Substitutions in a minibinder against 4,5-DOPA dioxygenase extradiol

Target, bacterial 4,5-DOPA dioxygenase extradiol: MPAIFFGHGNPMNALAQNSYTEAWRKIGETVPRPRAVLAVSAHWYIPATAVTAMAEPRTIHDFGGFPQALFEFEYPAPGSPELAARVQDLLKPMEVVGDLRWGLDHGTWSVLCHVFPGADVPVVQLSMDETQPAALHFDLAKRLTPLRDEGVSRAWTEGRSRCSRSKSADSLS

Starting binder: QDGDYFRIIYILERYDPERNLIYQYTFIFLPNGKYFAFVQAYDANGDDVEVEVEEVDDGDAEDALFAFQ

All structures and binding outcomes here are computed predictions, not measurements.

Design 1 is R7->K, in the binder's first strand. R7 lies against target P34 and hydrogen-bonds to the backbone of target P32, A36 and L38. With lysine in its place, predicted affinity falls. No reliable complex emerges; lysine may be unable to reproduce arginine's hydrogen bonding while still bringing a charge.

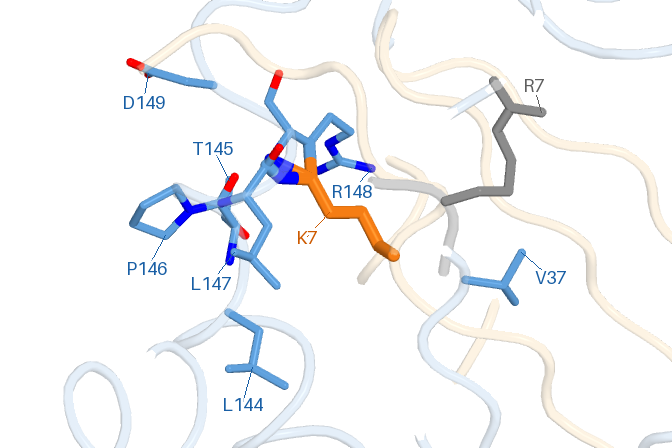
R7->K, with the old side chain gray, the new one orange, and target V37 and L144 through D149 blue. The close-ups each come from a single predicted structure, whose polar contacts are dashed; the text counts only contacts that most of the models share.

Design 2 is P31->V, in the second strand, where proline grazes target W156. Once valine is in place, the binder is predicted to bind far more loosely. Its placement is uncertain. So light a contact hardly explains this, and proline's restraint on the backbone may be what matters.

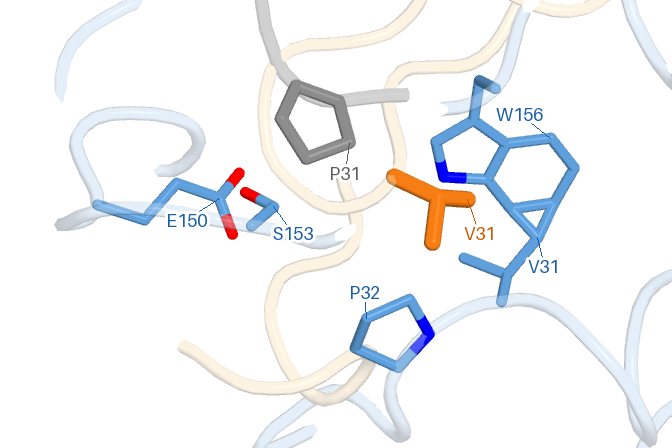
P31->V overlaid on the earlier pose, near target V31, P32 and W156.

Design 3 is I8->E, replacing a first-strand side chain that rests on target L144 and R148. Against the starting design, the variant is predicted to bind more weakly. It has no dependable docked position, probably because a carboxylate suits this greasy patch poorly, even beside an arginine.

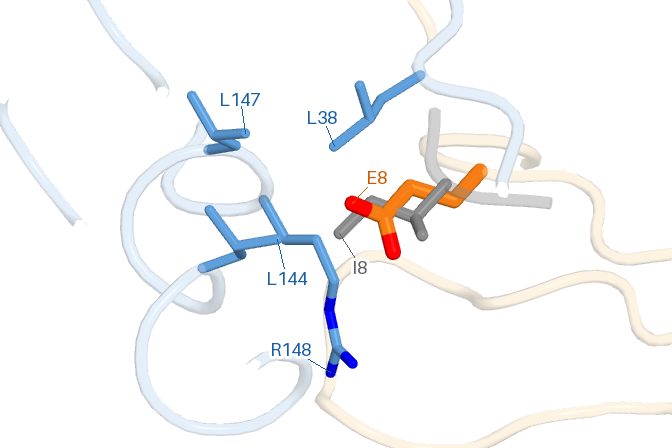
I8->E overlaid on the earlier pose, with target L38, L144, L147 and R148.

Design 4, P31->Y, returns to the proline beside target W156. The computed outcome is a large loss. The binding geometry is unresolved. An aromatic ring fails as valine does, consistent with a structural role for proline.

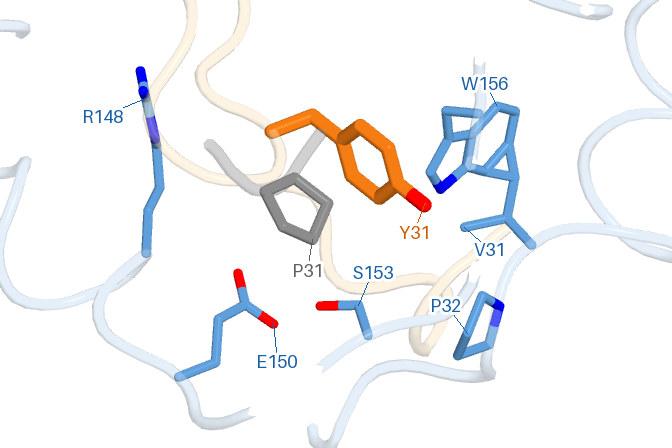
P31->Y overlaid on the earlier pose, near target R148, S153 and W156.

Design 5 tries F6->L/R19->I/P31->R. Binder loop residue F6 touches target R35, A36, L83 and L147, loop residue R19 has no lasting contact, and P31 borders target W156. Modelled binding drops sharply. No trustworthy interface forms. Losing the proline could suffice, but the three effects cannot be separated.

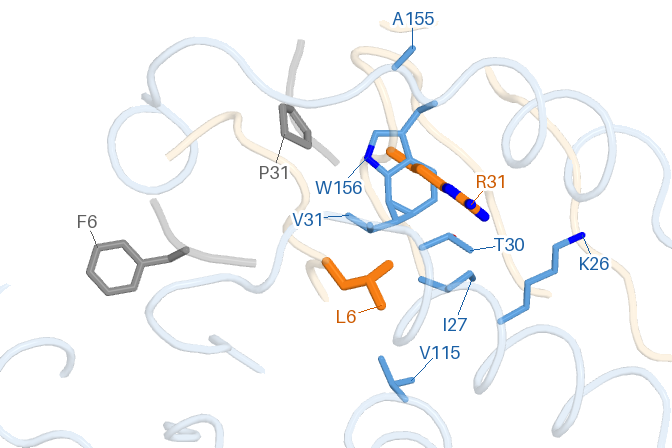
F6->L/P31->R overlaid on the earlier pose, with target I27, V31, V115 and W156.

Design 6 is L30->Y, at a second-strand leucine resting on target V31. Predicted binding deteriorates greatly. The binder cannot be placed with confidence; tyrosine may be too bulky here. The starting sequence remains the best design so far.

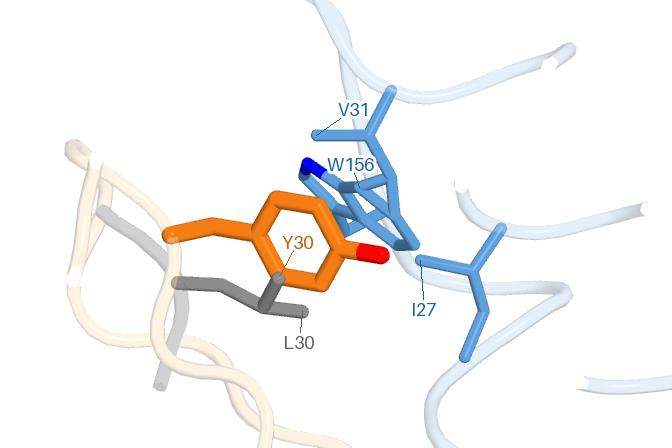
L30->Y overlaid on the earlier pose, beside target I27, V31 and W156.

Design 7 is Q24->H/E52->S/E62->A. Second-strand Q24 brushes target G9 and N10, fourth-strand E52 has no regular partner, and helix residue E62 touches target K142 and forms a salt bridge with target R148. With these substitutions, predicted affinity rises, and all three are carried forward. H24 grazes target N13, S52 stays free, and A62 still meets target K142. Target R148 now lies against binder F29 and hydrogen-bonds to the backbone of binder L30 and G33, although a few contacts elsewhere disappear. Removing the salt bridge may free that arginine, but no substitution is tested alone.

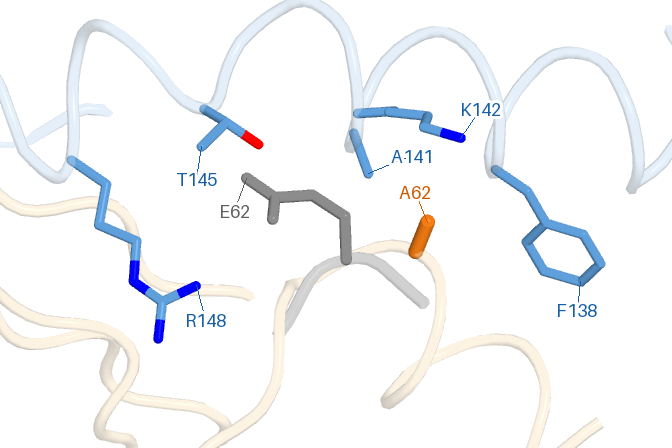
E62->A, with target F138, K142 and R148.

Design 8 is D2->N, in the N-terminal loop, where aspartate skims target P32 and R33. Once this change is made, the modelled binder holds more loosely than design 7. N2 has no persistent contact, and the binder backbone at L30, K34 and G59 loses hydrogen bonds to target R148. Lost attraction to target R33 may contribute, though the distant changes are unexplained.

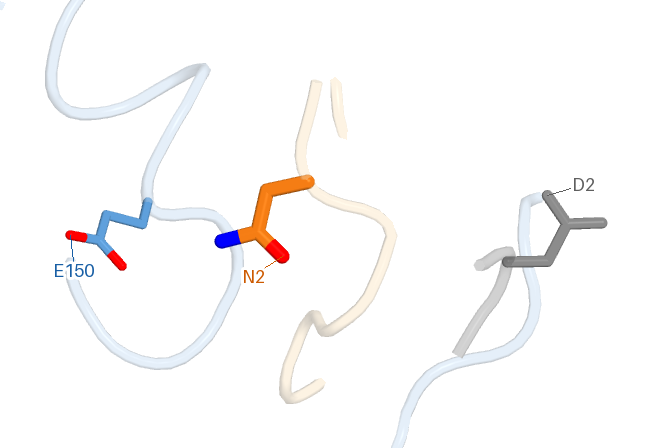
D2->N near target E150, with the old binder overlaid on the new pose.

Design 9 is Y42->I, at a third-strand residue touching target N10. The variant and the best design so far are predicted to bind about equally. I42 keeps that contact, suggesting the ring is dispensable, while binder Y5 gains contact with target R33 and binder I11 with target S41. The substitution is not kept.

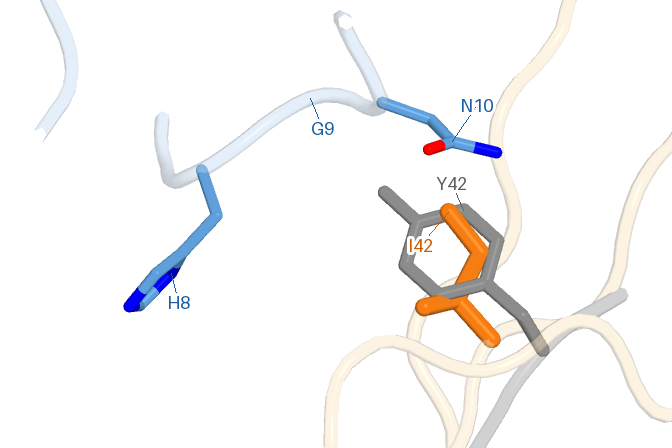
Y42->I beside target H8, G9 and N10.

Design 10 is F6->H, at the loop phenylalanine nestled among target R35, A36, L83 and L147. The predicted result is a loss. H6 keeps those neighbours and hydrogen-bonds to the backbone of target L147, but binder G33 and G59 lose their bonds to target R148, and binder K34 approaches the like-charged target R160. These shifts, or the cost of partly burying a polar ring, may be responsible.

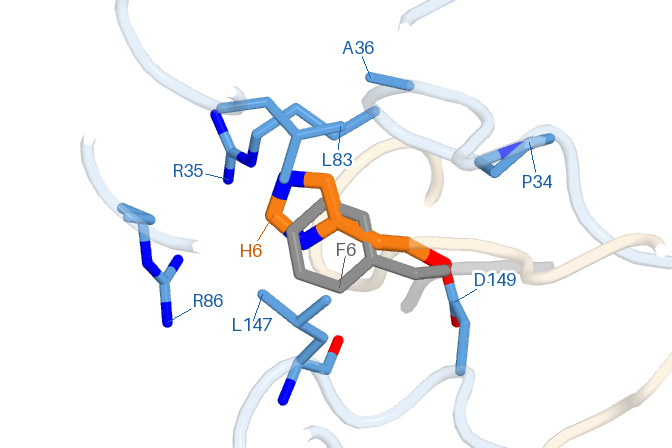
F6->H among target R35, A36, L83 and L147.

Design 11 tries F29->V, where the second-strand ring lies against target R148. Computed binding drops steeply. No convincing arrangement emerges. Valine cannot offer arginine an aromatic face, and it may also support the binder's fold less well.

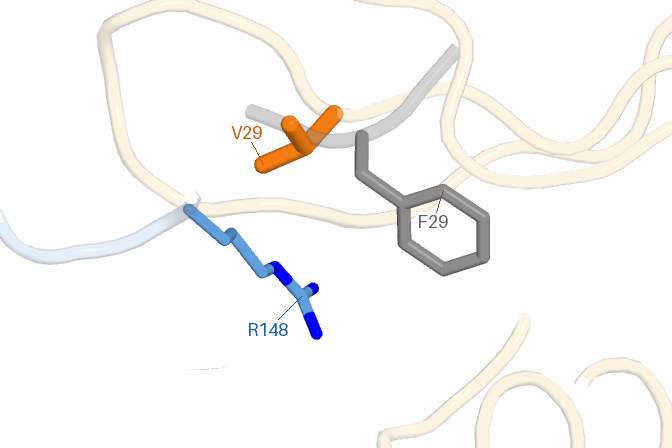
F29->V overlaid on the earlier pose, beside target R148.

Design 12 is Y5->S/Y35->E/A62->Y. Loop residue Y5 rests on target P32 and P34 and hydrogen-bonds to the backbone of target P32 and R35. Third-strand Y35 grazes target R148, and helical A62 meets target K142. Predicted binding deteriorates severely. The new interface is uncertain; losing tyrosine's packing against the prolines is one plausible cause among the three changes.

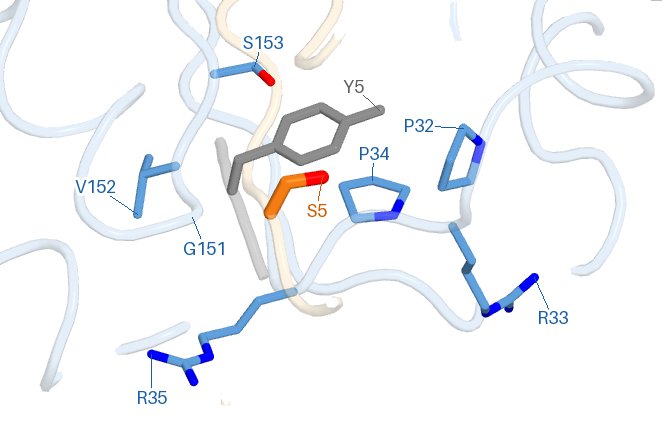
Y5->S, with target P32, R33, P34 and R35.

Design 13 is G59->A, at a loop glycine whose backbone hydrogen-bonds to target R148. When alanine goes in, expected affinity falls. A59 makes no stable contact, and binder G33 and K34 also lose their bonds to that arginine. The loop may need a conformation that glycine adopts more easily.

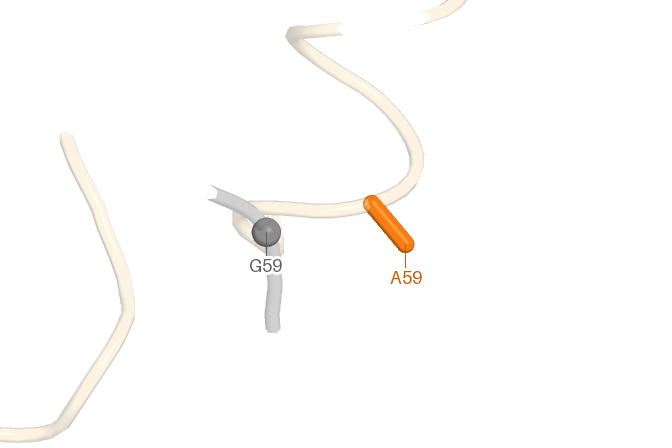
G59->A, with the old binder overlaid on the new pose and no target residue near enough to draw.

Design 14 is R7->L, replacing the first-strand arginine that touches target P34 and bonds to the backbone of target P32. Once leucine is in place, the binder is predicted to bind far more tightly than design 7. L7 preserves the backbone pairing with target A36 and L38 and packs against target P34, V37 and F116. Binder I9 gains contacts with target A39 and L112, although binder G33 and G59 let go of target R148. The site appears to be a hydrophobic pocket, which also fits lysine's poor showing. This becomes the best design so far.

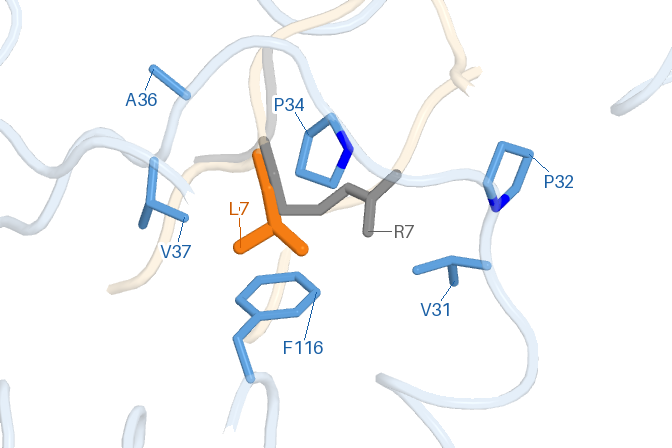
R7->L among target P32, P34, V37 and F116.

Design 15 is G3->S/F29->L/F38->M. Loop residue G3 pairs with the backbone of target R33, F29 meets target R148, and third-strand F38 covers target Y20, A23, W24 and I27. Against design 14, the variant is predicted to bind more weakly. S3 loses the backbone bond, L29 still touches target R148, and M38 reaches only target Y20 and W24. Thinner coverage of that target helix may matter, but the blame cannot be apportioned.

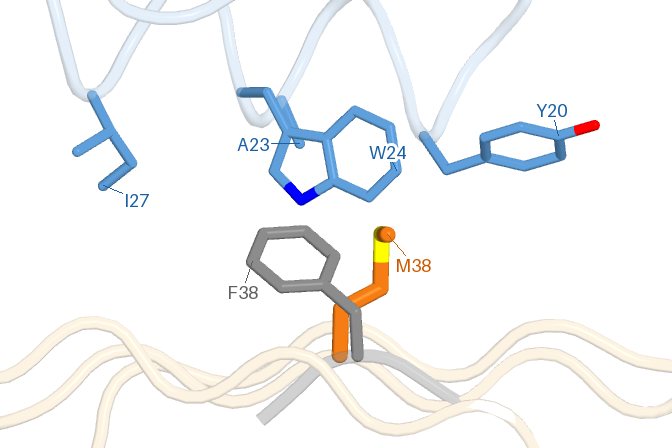
F38->M against target Y20, A23, W24 and I27.

Design 16 is D48->L, at a loop position with no sustained target contact. The modelled outcome relative to design 14 is a gain, and the substitution is carried forward. L48 only brushes target Y20. Binder E13 regains a hydrogen bond to target H43 and binder I28 returns to target I27, while binder Q40 loses its bond to target N13. The leucine's own contact explains little, so the benefit may be indirect.

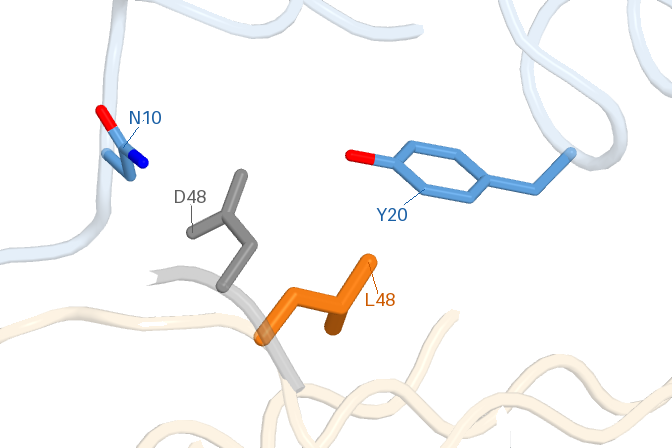
D48->L near target N10 and Y20.

Design 17 tries F6->S, removing the ring that touches target R35, A36, L83 and L147. Predicted binding holds about steady. S6 loses that packing but keeps the backbone bond to target L147, while binder Y5 gains contact with target R148 and a backbone bond to target E150. These may compensate, and a small serine may avoid the burial cost suspected for histidine in an earlier background. The substitution is not kept.

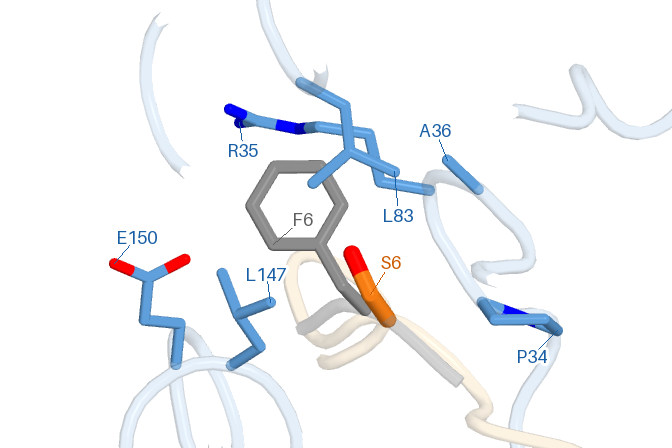
F6->S, with target R35, A36, L83, L147 and E150.

The best design overall is design 16, which carries R7->L/Q24->H/D48->L/E52->S/E62->A. It is predicted to bind far better than the start, with a confidently modelled interface.

Final binder: QDGDYFLIIYILERYDPERNLIYHYTFIFLPNGKYFAFVQAYDANGDLVEVSVEEVDDGDAADALFAFQ

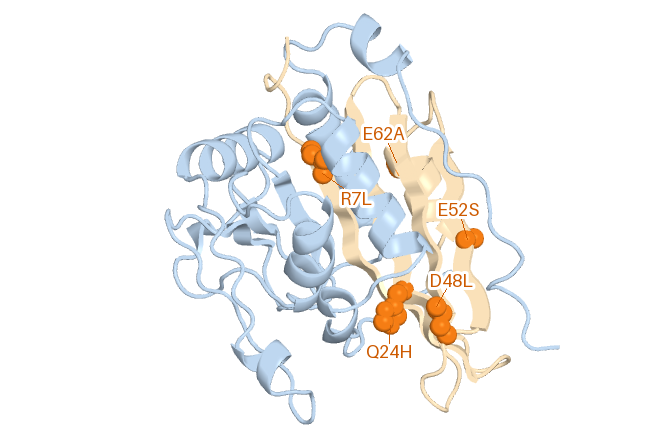
The final complex, with the target pale blue, the binder pale orange, and side chains that differ from the start as orange spheres.

The predictions favor a binder whose first strand pairs, through backbone positions 7, 9 and 11, with target A36, L38, V40 and A42. That strand does best with hydrophobic side chains: leucine at 7 for target P34, V37 and F116, and isoleucine at 8 for target L144 and L147. Around it, the favored binder keeps aromatic Y5 on target P32 and P34, F29 on target R148, and F38 on the target helix from Y20 to I27, though of these only F29 is tested alone. Binder L65 and F66, both untested, cover target F138.

The predictions also favor keeping binder D2, L30, P31 and G59, placing leucine at 48, and taking H24, S52 and A62 as a set. Binder position 42 tolerates isoleucine and position 6 tolerates serine. They disfavor charge at 7 or 8, histidine at 6, valine at 29, tyrosine at 30, and every tested replacement of the proline at 31.